Reading an antibody interface one swap at a time

A tryptophan, with its broad indole ring, is the most distinctive residue of this site on a bacterial transcription activator effector binding protein. Around it, helices and loops present a mix of hydrophobic, polar and charged side chains. The binder is an antibody Fv with a heavy chain (HC) and a light chain (LC), each numbered sequentially. All structures and outcomes here come from computer predictions of the interface, not from measurement.

Target: MDNFKIIGISTETTNESMVDIENLWGKFWGENIADKIPNKVGDEFYAVYTDYESDYTGKYTLIIGFPVTTLDNIPDGFVGREIFVGKAKKYISKGKMPEAIIKTWTEIWQDAQLKRAYRADVTVHGQKYFDGDNAEIETYISIID

Starting design: VH: QVQLVQSGAEVKKPGSSVKVSCKASGYNFNKYPIHWVRQAPGQGLEWMGWILASTGKTQYNEKFKGRVTITADKSTSTAYMELSSLRSEDTAVYYCARFTLDSGYWGQGTTVTVSS VL: DIQMTQSPSSLSASVGDRVTITCKASQNIYFILAWYQQKPGKAPKSLISSASDLASGVPSRFSGSGSGTDFTLTISSLQPEDFATYFCQQGYLITGTFGQGTKVEIK

This is the structural model for those sequences.
């Protein structure tokens, strides 16, 4: 996956801290964050998992936002970051959300042979995300060469 | 077919340690964690922790952290659970298990009796 | 740690009865819940995975439902071989915390 710039809202969290994650998504939708992000590359919104302190059981930063062409005009209360994914394994989650994406993450966490790099991991939400029982999203997991 | 075969029953004195083995077959041992669960007489199931054999990564139930050590030997497809500073309340049947989204496979259990 | 609370802790029932056992998680575990049956002196046996998926060879009188924090195991018509202890287990983040168990006894 190519490197990209993102502007969005963020939280430091863990996978056990469901309230932090739920609140960030709630803010994203409830405050119309998408409309406040300048210079979006396209219509897809990204969930970025980065700044891992260790593995999936530890702390990380979650960013919800959009890829952008520049970081020059970051709105107050937003973060701007350059995201380096590198070599990645692509997963496709199909079906009703959030069940489909949670199934994908559980498969990733259970797979002891997946050599995760923990640089940055990205879920891409395109038009198919909104297809209800037939929704589809892509997750890119950074891996060691 | 998935099989988990455990070592035999043990009788231990308080303050000693016990090490239980669990030999796996019928699947890729390196792909999935092995869990350890215990059950005291007349009591429920108590999760102790797991190991990923390929990396040696472990996660422990906080109740047992500091007394339990879970290890694995990839060459023999065998996991081990060692519990130290044994007390009478550690008398239990100890199970190894493989839990996935699709199923749970259990070893036959190993009875550990702690008595003076 | 994620805590699991089963209800009831025991029940008495007759052959043919409909039996309902509930399990509540201390936090959202989505659908990552399993049910096990255990008979005395035996290792637990898988009944249900992923909240509702019947394990191979398990009779259709067993069913599971729920998501999030509230889950139910149902036996639609209790049979003599169903008198056992039943456990729920959460597997979120590859942990394995169990409920305390529900003993189903013959009346």
């Amino acid at each position: 996956m190519d490197n990209f710039k993102i502007i969005g809202i963020s939280t430091e969290t863990t996978n056990e801290s469901m309230v932090d994650i739920e609140n960030l998504w709630g803010k994203f939708w409830g405050e119309n964050i998408a409309d406040k992000i300048p210079n979006k590359v396209g219509d897809e919104f990204y969930a970025v998992y980065t700044d891992y302190e260790s593995d999936y059981t530890g702390k990380y930063t979650l960013i919800i936002g959009f890829p952008v062409t520049t970081l020059d005009n970051i709105p107050d209360g937003f973060v701007g970051r350059e995201i380096f994914v590198g070599k990645a394994k692509k997963y496709i989650s199909k079906g009703k959300m959030p069940e489909a994406i949670i199934k994908t993450w559980t498969e990733i966490w259970q797979d002891a042979q997946l050599k995760r790099a923990y640089r940055a991991d990205v879920t891409v939400h395109g038009q198919k995300y909104f297809d209800g029982d037939n929704a589809e999203i892509e997750t890119y997991i950074s891996i060691i060469d | 077919q998935v099989q988990l075969v455990q070592s035999g029953a043990e009788v231990k004195k308080p303050g000693s340690s016990v090490k239980v083995s669990c030999k796996a077959s019928g699947y890729n041992f390196n792909k999935y964690p092995i869990h350890w669960v215990r059950q005291a007489p007349g009591q429920g199931l108590e999760w102790m922790g797991w190991i990923l054999a390929s990396t040696g990564k472990t996660q422990y139930n906080e109740k047992f952290k500091g007394r339990v050590t879970i290890t694995a030997d990839k060459s023999t497809s065998t996991a081990y659970m060692e519990l130290s500073s044994l007390r009478s309340e550690d008398t239990a049947v100890y199970y190894c298990a493989r839990f996935t989204l699709d199923s749970g496979y259990w070893g036959q259990g190993t009875t550990v009796t702690v008595s003076s | 740690d994620i805590q699991m609370t089963q209800s009831p802790s025991s029940l008495s029932a007759s052959v043919g009865d409909r039996v309902t056992i509930t399990c509540k998680a201390s936090q959202n575990i989505y659908f990552i819940l399993a049910w096990y049956q255990q008979k005395p002196g035996k290792a637990p046996k898988s009944l249900i995975s992923s909240a509702s998926d019947l394990a191979s060879g398990v009779p259709s009188r067993f069913s599971g439902s729920g998501s999030g924090t509230d889950f139910t195991l149902t036996i639609s018509s209790l049979q003599p071989e169903d008198f056992a202890t039943y456990f729920c287990q959460q597997g979120y983040l590859i942990t394995g915390t169990f409920g305390q168990g529900t003993k189903v006894e013959i009346k």

Residues marked HC or LC belong to the binder. Each design is built on the running best, initially the starting design, and compared with it.

We begin with LC L93S in CDR-L3, where the leucine packs against target N15, E16 and W109. The swap is predicted to be severely damaging, and no reliable pose emerges. Serine is short and polar, so it probably cannot cover the indole as leucine does.

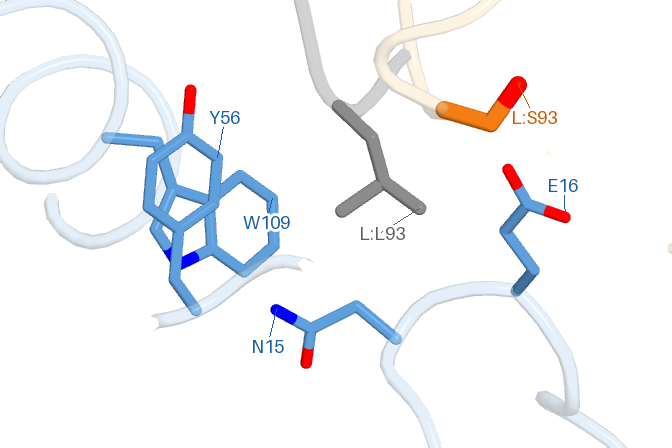
LC L93S near target N15, E16, Y56 and W109, with the old side chain gray, the new one orange and target residues blue. Here and below, any dashes link polar atoms that lie close in one sampled model; the discussion ignores those that don't recur across predictions.

LC Y30F alters a CDR-L1 tyrosine lying against target M18, P98 and I102. This is predicted to be plainly damaging, leaving the binder's placement uncertain. Only the hydroxyl is removed, which suggests that it matters, though the packing contacts do not explain why.

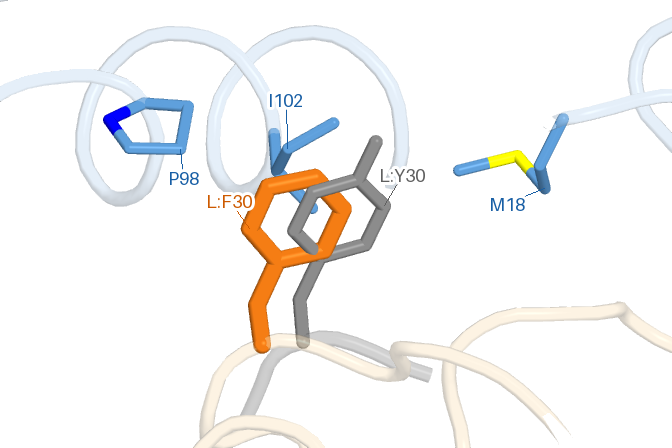
LC Y30F, laid onto the earlier design's pose, with target M18, P98 and I102.

In CDR-H3, HC T100I replaces a threonine that just grazes target Q110. The prediction is heavy damage, with no dependable pose. The position may lack room for a larger, more hydrophobic side chain.

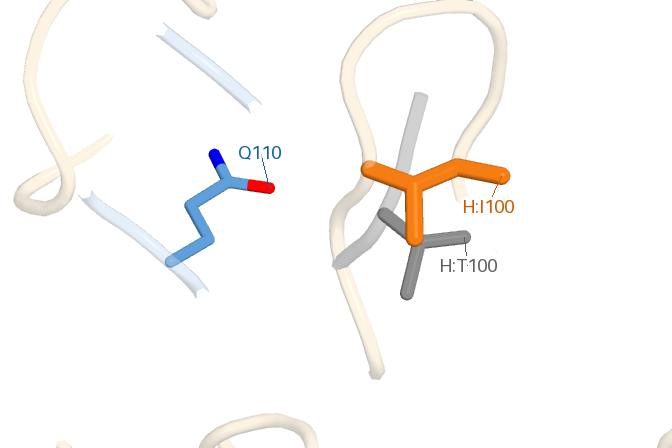
HC T100I beside target Q110.

HC L52V+Q59I changes CDR-H2, where the leucine rests on target A112 and the glutamine has no consistent contact. The pair is predicted to be advantageous and becomes the running best. HC V52 still meets A112, while HC I59, W50 and K57 all gain contact with target T57. Meanwhile LC Y92 lets go of target W109, and LC I94 leaves both W109 and Q110. The new packing may outweigh those losses, but neither swap can be credited alone.

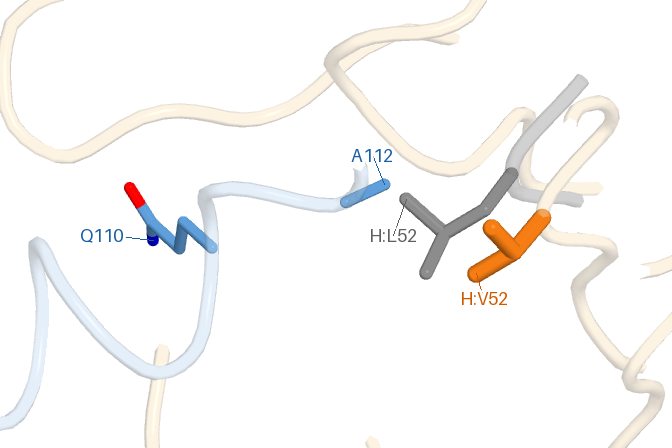
HC L52V with target Q110 and A112.

HC N30T concerns a CDR-H1 asparagine that brushes target A112 and Q113. It is predicted to be tolerated, with no real change, so the running best stands. The threonine hydrogen bonds to Q113, but an exposed bond may offer little over bonding to water.

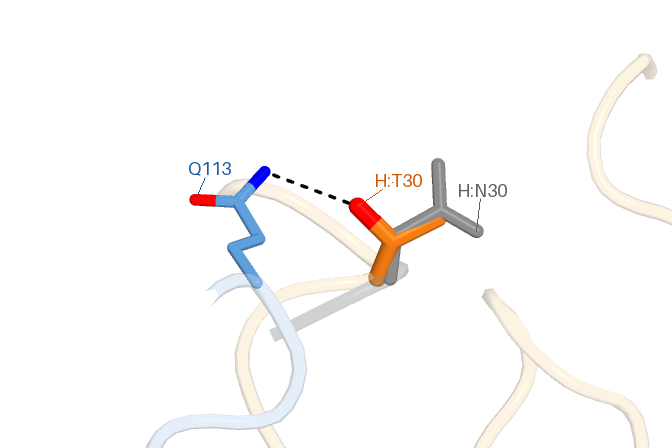
HC N30T beside target Q113.

LC N28L replaces a CDR-L1 asparagine that hydrogen bonds to target E22. This swap is also predicted to be tolerated, without a gain, and is not kept. Leucine packs against E22 instead, apparently an even trade.

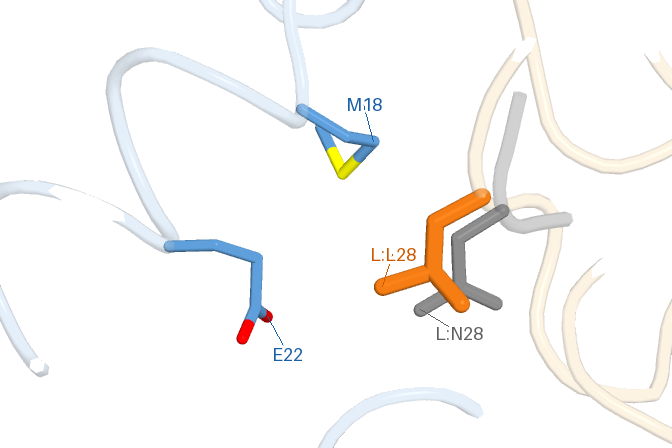
LC N28L with target M18 and E22.

Next is HC K57T in CDR-H2. The lysine forms a salt bridge with target D55, and both packs against and hydrogen bonds to target T57. Severe damage is predicted, and the complex has no trustworthy pose. Threonine lacks both the reach and the positive charge, which likely costs the binder an anchor on this acidic loop.

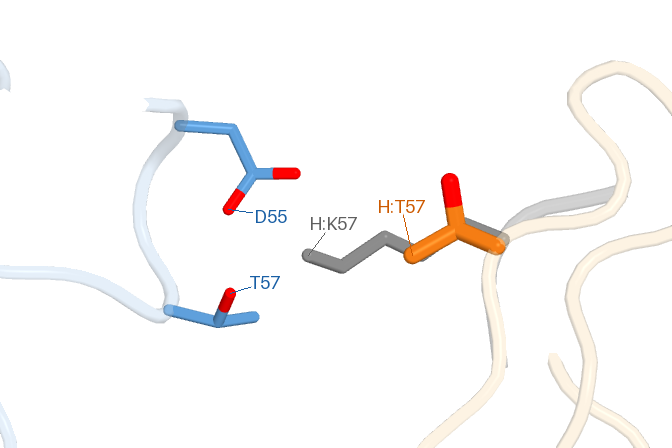
HC K57T, laid onto the earlier design's pose, with target D55 and T57.

HC T100Y+LC Y30W enlarges the threonine at the edge of target Q110 and the tyrosine on target M18, P98 and I102, which in the running best also hydrogen bonds to target E22. The combination is predicted to be very damaging, with no convincing placement. Crowding is plausible at either position, and the effects cannot be separated.

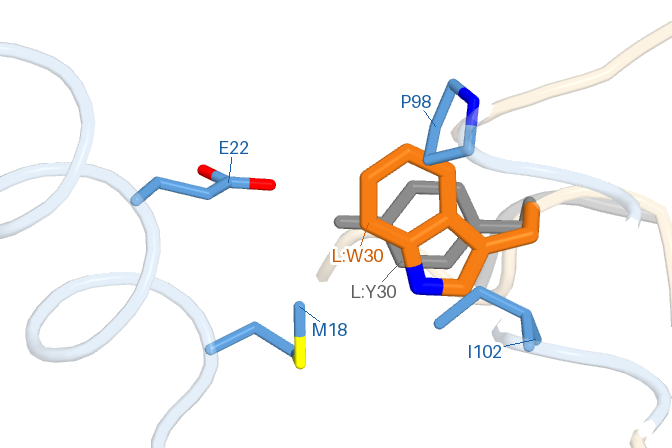
LC Y30W with target M18, E22, P98 and I102.

LC Y92P puts proline in CDR-L3 in place of a tyrosine now touching target M18. It is predicted to be tolerated, about level with the running best, which stays. Proline makes no lasting target contact. HC K31 trades its salt bridge with target D111 for packing, and LC N28 packs against target E22. The tyrosine seems dispensable in this background.

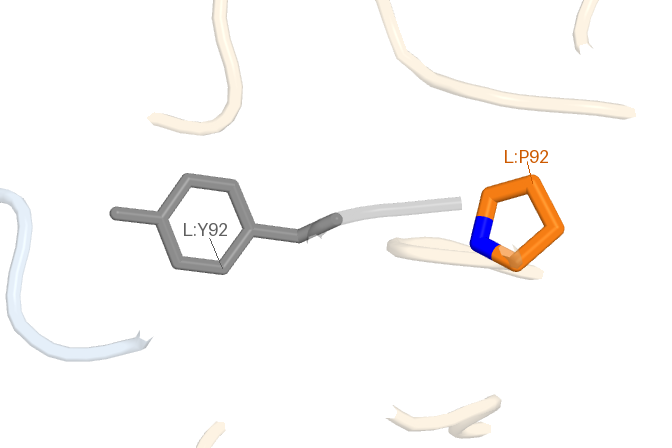
LC Y92P, with the old binder laid onto the new pose and no target residue near enough to draw.

LC F31L changes a CDR-L1 phenylalanine that contacts target E99, I102 and K103. The swap is predicted to be advantageous, giving a new running best. Leucine keeps E99 and K103 but releases I102, and LC Q27 gains a hydrogen bond to target S17. A smaller, more flexible side chain may settle more easily beside these long charged residues.

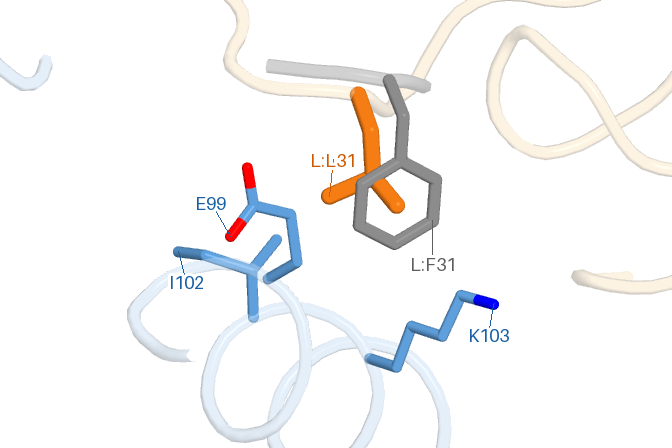
LC F31L with target E99, I102 and K103.

HC S54N+LC Y30F alters a CDR-H2 serine in faint contact with target A112, along with the tyrosine that covers target M18, P98 and I102 and bonds to E22. This design is predicted to be severely damaging and yields no reliable pose. Losing the hydroxyl probably contributes, since LC Y30F was unfavorable alone, but the share of HC S54N is unknown.

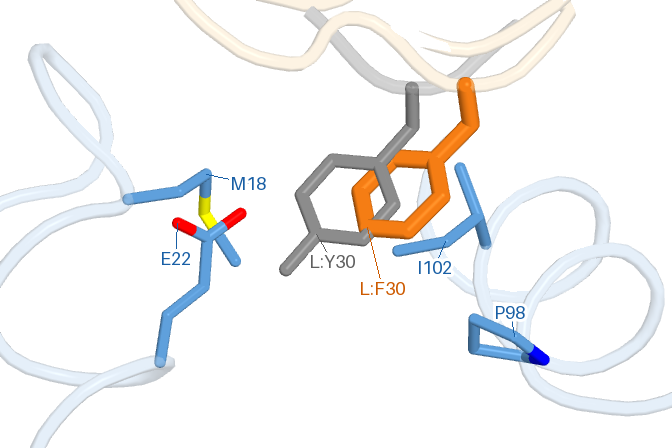
LC Y30F with target M18, E22, P98 and I102.

LC I94V trims a CDR-L3 isoleucine that now leans on target N15. The outcome is predicted to be advantageous, and this becomes the running best. Valine packs against target W109 and Q110, LC Y92 regains W109 and a hydrogen bond to the target N15 backbone, and LC N28 reaches target M18. The packing of HC K57 and I59 on target T57 is lost, as is the bond from LC Q27 to target S17. Removing a methyl group may let the loop sit closer to the tryptophan.

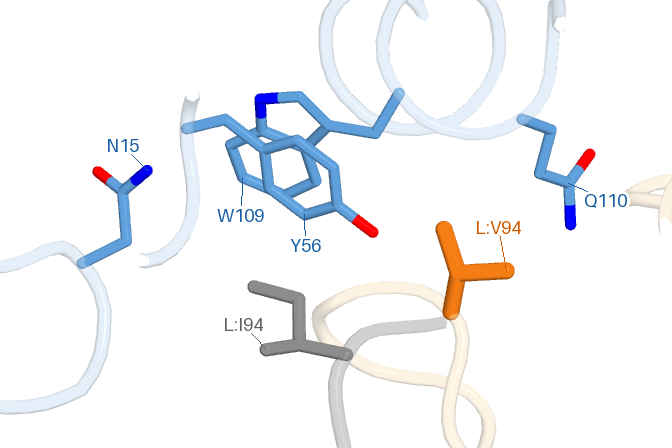
LC I94V with target N15, Y56, W109 and Q110.

HC P33F replaces a CDR-H1 proline lying just within reach of target Q110. It is predicted to be highly damaging, and the pose becomes uncertain. A phenyl ring may not fit here, or the loop may depend on proline's rigidity.

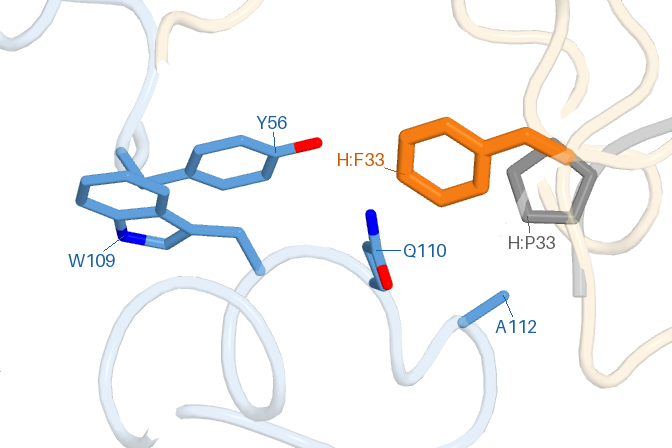
HC P33F with target Y56, W109, Q110 and A112.

LC Y30V shortens the tyrosine resting on target M18, P98 and I102. A large damaging effect is predicted. Valine touches target P98, E99 and I102 but misses M18, while LC Y92 and V94 both lose target W109 and the bond to the N15 backbone disappears. New contacts elsewhere, including HC W50 with target T57 and LC Q27 with the target M18 backbone, do not compensate. Taken with the other variants, this suggests that tyrosine's shape and polar tip both matter.

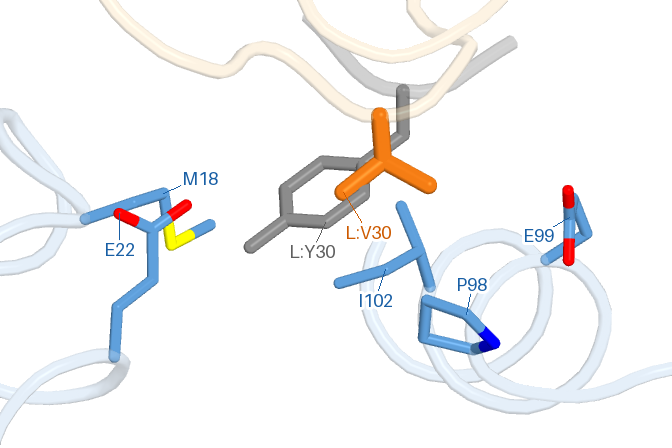
LC Y30V with target M18, E22, P98, E99 and I102.

The best design overall carries HC L52V+Q59I and LC F31L+I94V. It is predicted to be far better than the start, with moderate confidence in its interface.

Final design: VH: QVQLVQSGAEVKKPGSSVKVSCKASGYNFNKYPIHWVRQAPGQGLEWMGWIVASTGKTIYNEKFKGRVTITADKSTSTAYMELSSLRSEDTAVYYCARFTLDSGYWGQGTTVTVSS VL: DIQMTQSPSSLSASVGDRVTITCKASQNIYLILAWYQQKPGKAPKSLISSASDLASGVPSRFSGSGSGTDFTLTISSLQPEDFATYFCQQGYLVTGTFGQGTKVEIK

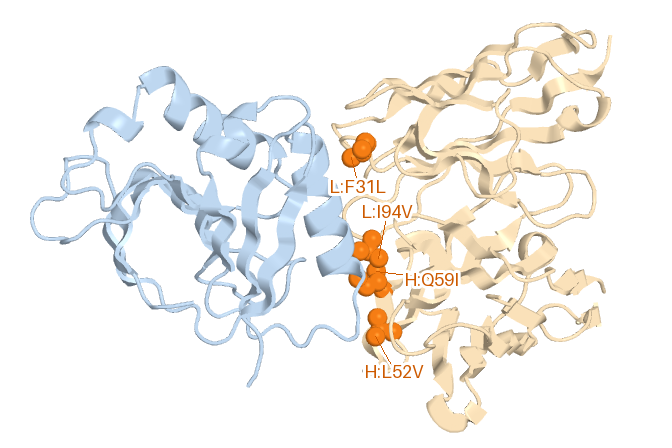
The whole final complex, with the target pale blue, the binder pale orange and side chains that differ from the start as orange spheres.

For this target, the predictions favor hydrophobic cover on W109, supplied by leucine at LC 93 and compact valine at LC 94. They favor tyrosine at LC 30 across target M18, P98 and I102, leucine over phenylalanine at LC 31, and a long, positive side chain at HC 57 facing target D55. Valine at HC 52 and isoleucine at HC 59 are supported only as a pair. The final model also pairs HC K31 with target D111 and LC D53 with target K103, and lays HC L101 along the helix, though no swap tests these positions.

HC 30, LC 28 and LC 92 appear more forgiving. The predictions argue against added bulk at HC 33 or HC 100 near target Q110, a small polar residue at LC 93, and giving up LC Y30 or HC K57.